# Fitting an antibody to a mixed surface on a monooxygenase

How can an antibody grip a surface where acidic side chains sit beside hydrophobic ones and exposed backbone? Covering hydrophobic groups is generally favorable, but polar groups pulled away from water need new partners. A patch of helices and loops on an antibiotic biosynthesis monooxygenase from Chloroflexota poses this problem for an antibody Fv.

Target sequence: MYIVVVHSHIQPEHVERFREVTVENAEASRREAGCVRFDVIQQADDPTRFTFIEMFKSKEDGARHLETSHFTKWLEEAVPLMTEPRTRVIYQDVSLT

Starting antibody: VH: EVQLVQSGAEVKKPGSSVKVSCKASGGVSPNLEVSWVRQAPGQGLEWMGVIRLSDGKTNYAQKFQGRVTITADESTSTAYMELSSLRSEDTAVYYCARFTPHSEALDSWGQGTLVTVSS VL: NFMLTQPHSVSESPGKTVTISCTRSSGSIHRNWVQWYQQRPGSAPTTVIYENSERPSGVPDRFSGSIDSSSNSASLTISGLKTEDEADYYCQSYLVNKFVNVFGGGTKLTVL

Here is the predicted structure of the unmutated complex.
């Protein structure tokens, strides 16, 4: 299992647009054969902060996700809405459902 | 790993055109992007433009708009840069470089192609 | 768009530390990652820093990158200088929505 946690901080005036483009990407990503989970969550007390929990069957499946047209579109539409570049951290599973 | 191999050096007369090729091999992805960057003798790196091989989407630096055409042949994983109306100040080494969209970096560079413009 | 400005040259002795600056003309340095490239004479550039501070495999840990909001700049720091570090260094950022690369003017590092 290849687990990636992404954190994004969004310009306040662009939060709604970011939600829209990110939902599109999440929906398309979940249709990838190698994608096990692609969750998008927003910090409850700070709506400008988002976390993605991405799970792929393998590291190679995670790499294929980065090559998809829906991910490239997300980069083009979402990156300009951020206050700073997103972070990506790789995790190991300890207990999953 | 992606390797970028460029066409050989060229000597051109003023007013003519040059077309440089850049073939990508190994690990080529559907969203591969290739930038062209030149370097005149003793000068810095100068970005010329970029192409995405999958759909041919391009953008050119304003300085080269109207003189540069960047194209691609997806079936051979090859990008091309054509520069027209050559002048002596176009004498430079021309590089292609692979773009990695998720890191926003140029992470593989071709060996460079020397184009000399002389009468 | 914006410009990235570097000093034309820097020099330092072997074993010492040098820092090369890259100042952004408009908008915050935070907005886009900064990459650094090393170019030795007669060679193509190679990446020494990406994503502000990350090193590619094979790049020594004496190369480091950072950003500073107060000066609106990125820095490449090379510690334990070696004569082989003598090269030109370029910073770069990418505007993914505009399909544009922005390069600094380059810095010649001399190791004396």

Every complex here is a computer model, and every binding outcome is predicted rather than measured. Numbering runs sequentially along each chain. Each mutant is made from the running best and compared with it, beginning with the starting antibody.

## 1. Heavy-chain Pro30Ala and Glu104Trp, light-chain Arg31Met

Heavy-chain Pro30 rests against target Glu67, and heavy-chain Glu104 grazes target Val79. Light-chain Arg31 hydrogen-bonds to the target's Met82 backbone and touches its Thr83. What happens when all three change?

The mutant is predicted to bind far worse and is set aside. It has no reliable modelled placement. Losing arginine's hydrogen bond may contribute, but the substitutions cannot be judged separately.

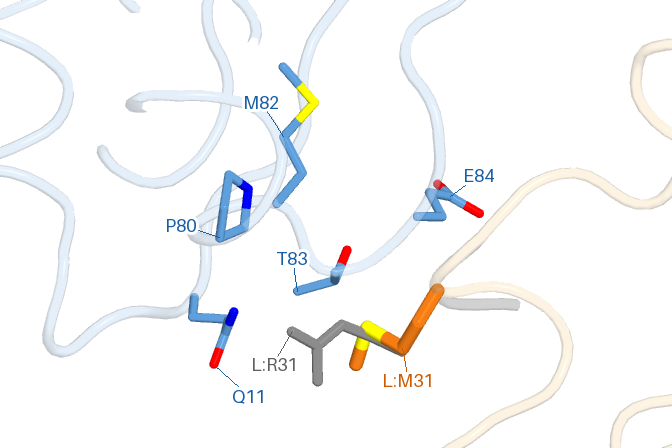
Light-chain Arg31Met is overlaid on the earlier pose, with the old side chain gray, the new one orange, and target residues including Met82 and Thr83 blue. In every panel, a dashed line is a polar contact in that particular model; the description keeps to bonds found in a majority of the models.

## 2. Light-chain His30Trp

This CDR-L1 histidine skims target Thr83, Glu84 and Pro85. How does a larger ring fare?

Predicted binding is far weaker, and the running best stands. The model finds no convincing arrangement, so crowding of the target loop by tryptophan is only a possible explanation.

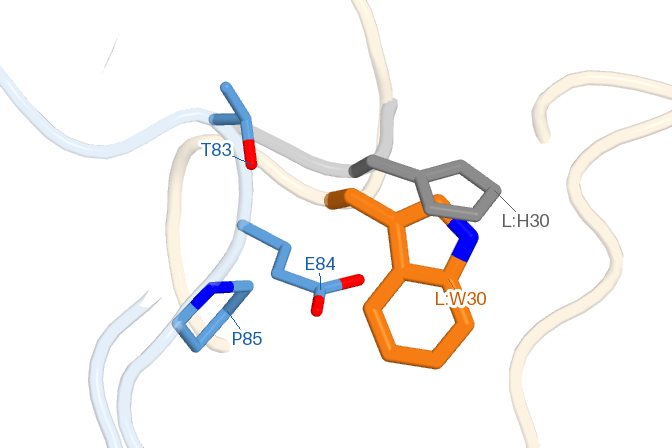
Light-chain His30Trp appears beside target Thr83, Glu84 and Pro85.

## 3. Heavy-chain Asn31Phe

In CDR-H1, Asn31 hydrogen-bonds to the target's Thr72 and Leu66 backbone while touching its Glu67. What does phenylalanine do here?

It is predicted to bind worse and is dropped. Its contacts are uncertain, but phenylalanine cannot reproduce the amide's hydrogen bonds, which is the likely cost.

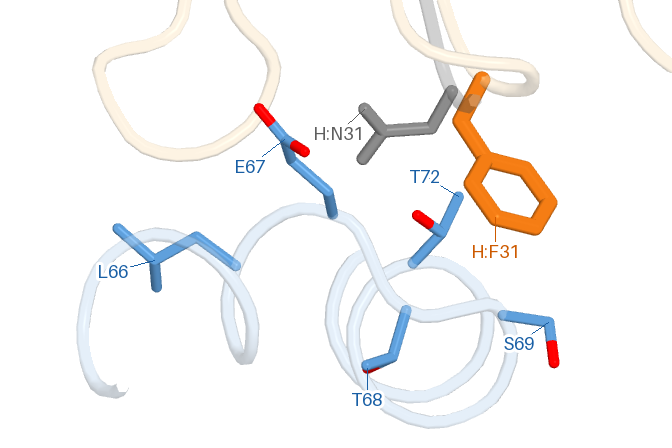
Heavy-chain Asn31Phe is shown with target Leu66, Glu67 and Thr72.

## 4. Heavy-chain Ser29Tyr and Asn31Thr, light-chain Arg31Tyr

Heavy-chain Ser29 lies against target Glu67, heavy-chain Asn31 bonds to target Leu66 and Thr72, and light-chain Arg31 bonds to target Met82. How do two tyrosines and a threonine compare?

This combination is predicted to bind far more weakly and is not kept. No dependable complex emerges. The new hydroxyls may miss the old hydrogen-bond geometry, though no single substitution can be blamed.

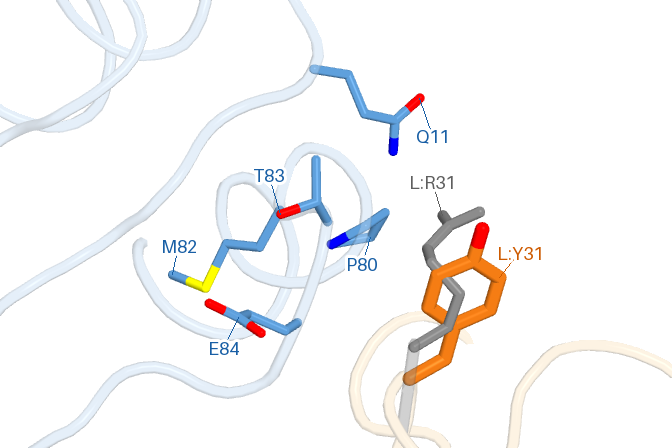
Light-chain Arg31Tyr is shown near target Pro80, Met82 and Thr83.

## 5. Heavy-chain Arg52Pro

Arg52 in CDR-H2 forms a salt bridge with target Glu76. What follows from placing proline here?

The mutant is predicted to bind worse, leaving the running best unchanged. Its placement is unresolved. Proline removes the positive charge and restricts the backbone, and either could matter.

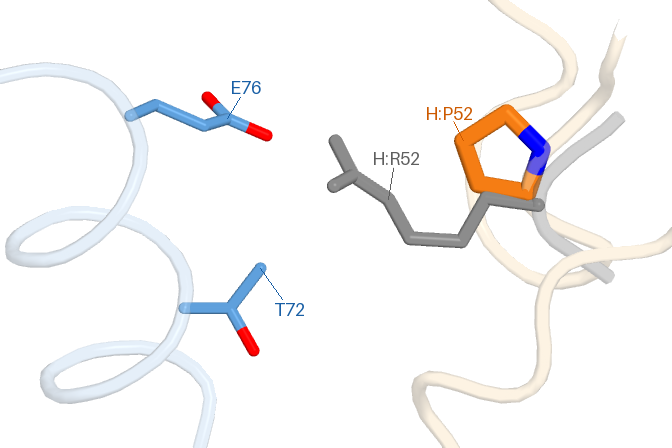
Heavy-chain Arg52Pro appears with target Thr72 and Glu76.

## 6. Heavy-chain Asn31His

Histidine, like asparagine, can donate and accept hydrogen bonds. How does it serve where Asn31 meets target Leu66, Glu67 and Thr72?

Binding is predicted to be far worse, so asparagine stays. The model offers no trustworthy contacts, but the result suggests that size and geometry matter here as well as polarity.

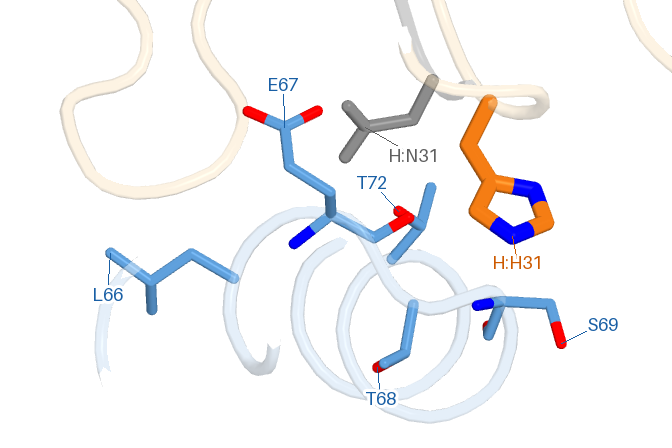
Heavy-chain Asn31His is drawn beside target Leu66, Glu67 and Thr72.

## 7. Heavy-chain Ser29Pro

Ser29 in CDR-H1 leans on target Glu67. What is the effect of a more rigid residue?

The mutant is predicted to bind far more tightly and becomes the running best. Proline still touches target Glu67. Elsewhere, light-chain Phe99 gains contact with target Glu76, and light-chain Val96 trades target Leu75 for Pro80. With its own partner unchanged, proline may act by holding CDR-H1 in a shape suited to binding.

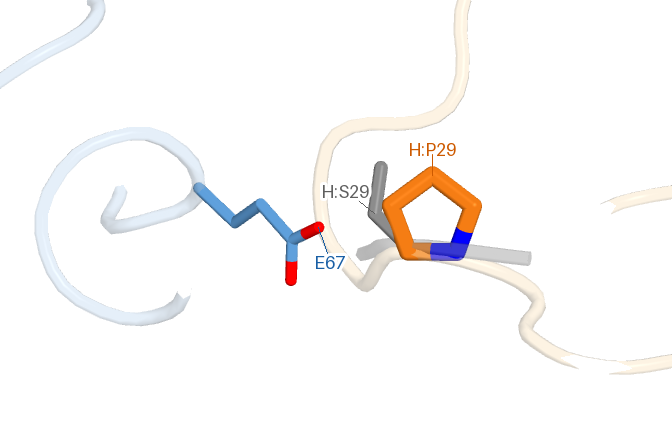
Heavy-chain Ser29Pro is shown with target Glu67.

## 8. Heavy-chain Pro29Glu and His102Trp, light-chain Phe99His

Heavy-chain Pro29 touches target Glu67, and light-chain Phe99 touches target Glu76. Heavy-chain His102 sits against target Leu66 and Phe71, with a backbone hydrogen bond to target Arg86. What comes of replacing all three?

Predicted binding is weaker, and the running best holds. Heavy-chain Trp102 keeps those contacts and adds a backbone bond to target Arg88. However, heavy-chain Glu29 puts negative charge beside target Glu67, and light-chain His99 scarcely reaches target Glu76. These costs may outweigh any gain, but none is isolated.

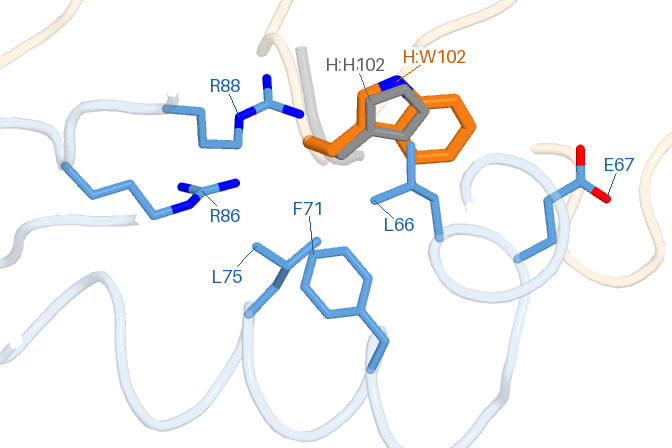
Heavy-chain His102Trp appears among target Leu66, Phe71, Arg86 and Arg88.

## 9. Light-chain Asn32Ser

Asn32 in CDR-L1 just brushes target Pro85. What does a smaller polar residue change?

The mutant is predicted to bind about as well and is not carried forward. Serine brushes the same proline, while light-chain Val96 and Asn97 lose contact with target Pro80. The amide apparently contributes little.

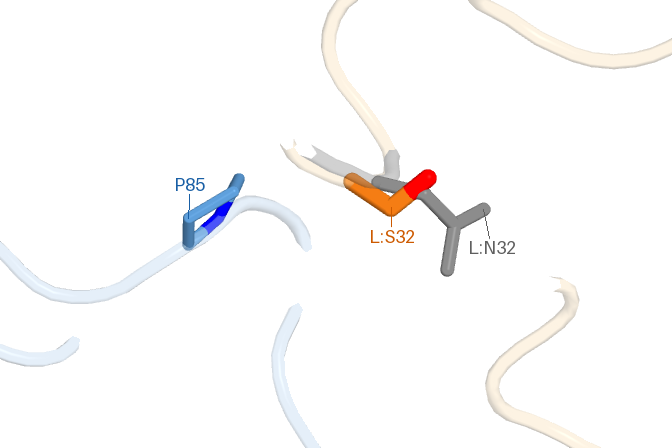
Light-chain Asn32Ser is drawn near target Pro85.

## 10. Heavy-chain Asn31Tyr

Asn31 still bonds to target Leu66 and Thr72. How does a ring tipped with a hydroxyl compare?

It is predicted to bind far worse, and asparagine is retained. Tyrosine lies against target Thr68 and Ser69, without the original hydrogen bonds. A new salt bridge between heavy-chain Arg98 and target Glu67 seems unable to compensate. As with phenylalanine and histidine, a ring probably cannot occupy the compact amide's place.

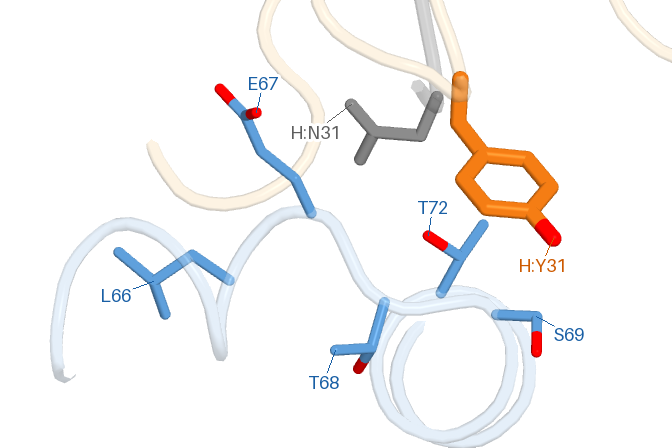
Heavy-chain Asn31Tyr is shown with target Leu66, Thr68, Ser69 and Thr72.

## 11. Heavy-chain Pro29Gln

Pro29 rests on target Glu67. What happens with a flexible, neutral amide here?

The mutant is predicted to bind far more weakly, so proline stays. Glutamine hydrogen-bonds to target Glu67, yet the light-chain contacts that arrived with proline revert. Since serine also trails proline, loop shape probably matters more here than an added hydrogen bond.

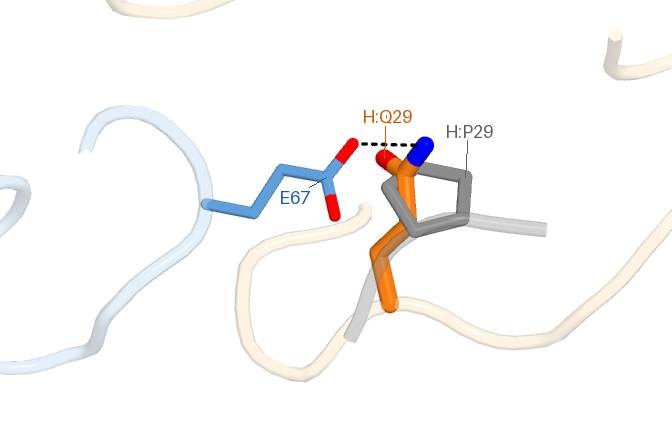
Heavy-chain Pro29Gln appears beside target Glu67.

## 12. Heavy-chain Pro101Glu

Pro101 in CDR-H3 makes only glancing contact with target Leu75. How does a longer, charged side chain fare?

Predicted binding is far worse, and the substitution is discarded. The complex cannot be modelled with confidence. Placing a carboxylate beside leucine may strip away its water without supplying a partner.

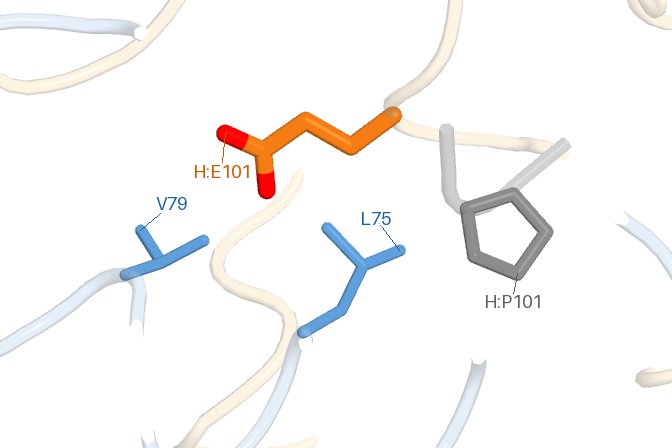
Heavy-chain Pro101Glu is drawn with target Leu75 and Val79.

## 13. Heavy-chain Glu104Asp

Glu104 in CDR-H3 grazes target Val79. What does shortening it while keeping its charge do?

The mutant is predicted to bind far worse, so glutamate remains. Aspartate has no persistent target contact, and light-chain Phe99 leaves target Glu76. These small changes do not explain so large an effect.

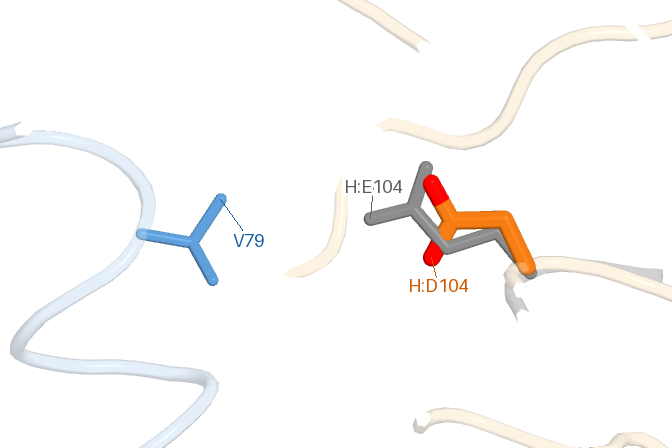
Heavy-chain Glu104Asp is shown near target Val79.

## 14. Heavy-chain Pro101Leu

Pro101 still scarcely reaches target Leu75. What follows from a branched hydrocarbon here?

This mutant is predicted to bind better and becomes the running best. Heavy-chain Leu101 and His102 both settle against target Leu75, while light-chain Asn97 leaves target Pro80. Given the glutamate result, the benefit probably comes from combining reach with hydrophobic character.

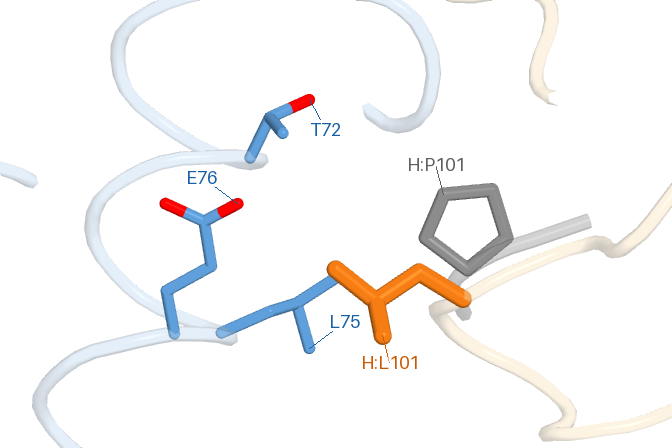
Heavy-chain Pro101Leu appears with target Thr72, Leu75 and Glu76.

## 15. Heavy-chain Thr100Ile, light-chain His30Lys and Asn32Ser

Heavy-chain Thr100 in CDR-H3 has no lasting target contact. Light-chain His30 skims target Glu84 and Pro85, and light-chain Asn32 brushes that proline. What do these substitutions do together?

The mutant is predicted to bind more tightly, and all three enter the running best. Light-chain Lys30 forms a salt bridge with target Glu84. Light-chain Arg31 exchanges a hydrogen bond to the target's Thr83 backbone for one to its Pro80 backbone, and light-chain Phe99 also reaches that proline. Heavy-chain Ile100 and light-chain Ser32 gain no contacts. The salt bridge is a plausible cause, especially as serine alone was neutral earlier, but an indirect effect of isoleucine cannot be excluded.

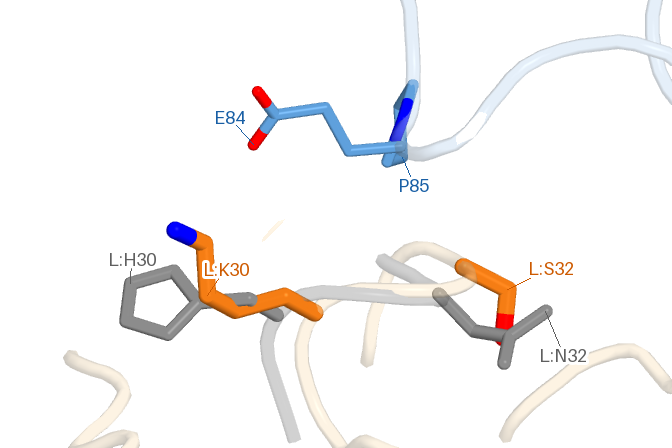
Light-chain His30Lys and Asn32Ser are shown beside target Glu84 and Pro85.

## 16. Light-chain Ser32Asp

Ser32 lightly touches target Pro85. How does an acidic residue fare at this position?

Binding is predicted to be far weaker, and serine stays. Aspartate makes no stable target contact. Heavy-chain His102 loses target Leu75 and its bond to target Arg86, and light-chain Arg31 loses its bond to target Pro80. Because the similarly sized asparagine is tolerated, charge is the likely problem, perhaps through repulsion from target Glu84.

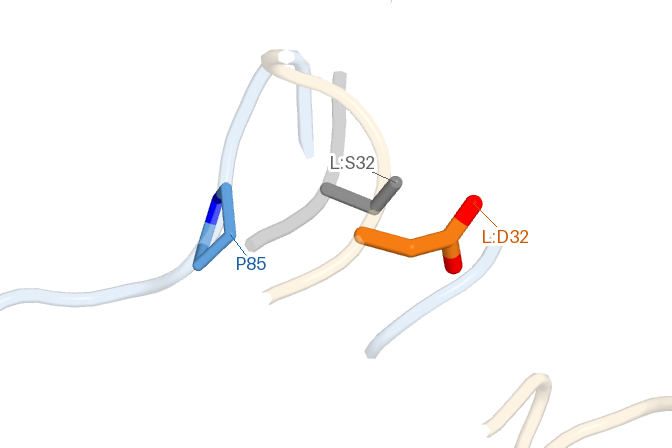
Light-chain Ser32Asp is drawn with target Pro85.

## What the predictions favor

The best design overall is mutant 15, which has a confidently modelled interface and is predicted to bind far better than the start. It carries heavy-chain Ser29Pro, Thr100Ile and Pro101Leu, with light-chain His30Lys and Asn32Ser.

Final antibody: VH: EVQLVQSGAEVKKPGSSVKVSCKASGGVPPNLEVSWVRQAPGQGLEWMGVIRLSDGKTNYAQKFQGRVTITADESTSTAYMELSSLRSEDTAVYYCARFILHSEALDSWGQGTLVTVSS VL: NFMLTQPHSVSESPGKTVTISCTRSSGSIKRSWVQWYQQRPGSAPTTVIYENSERPSGVPDRFSGSIDSSSNSASLTISGLKTEDEADYYCQSYLVNKFVNVFGGGTKLTVL

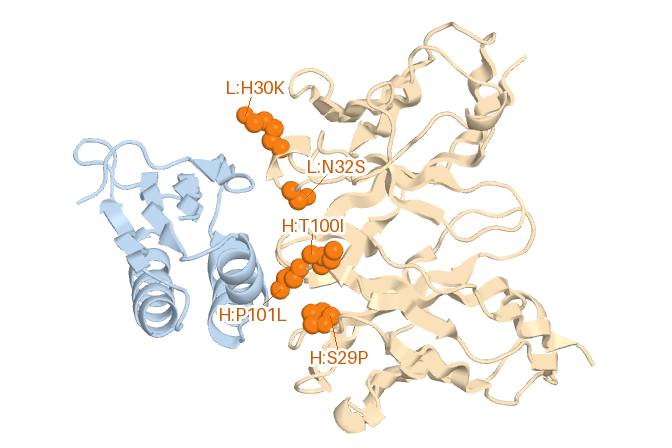
The whole final complex shows the target in pale blue and the antibody in pale orange, with side chains that differ from the start as orange spheres.

Along the target's helices, the predictions favor a rigid proline at heavy-chain 29 and a compact asparagine at heavy-chain 31, bonding to target Leu66 and Thr72. The hydrophobic patch of target Leu66, Phe71 and Leu75 is covered by a nonpolar leucine at heavy-chain 101 and the ring of heavy-chain His102.

Around that patch, they favor positive side chains: heavy-chain Arg52 and Lys57 at target Glu76, probably light-chain Lys30 at target Glu84, and light-chain Arg31 at the target loop's backbone. Light-chain Trp33, Val96 and Phe99 add nonpolar contact with target Pro85, Val79 and Pro80, respectively.

The predictions argue against aromatic rings at heavy-chain 31, tryptophan at light-chain 30, acids at heavy-chain 101 or light-chain 32, and shortening heavy-chain Glu104. They also favor keeping proline at heavy-chain 29 even when a flexible replacement offers an extra hydrogen bond.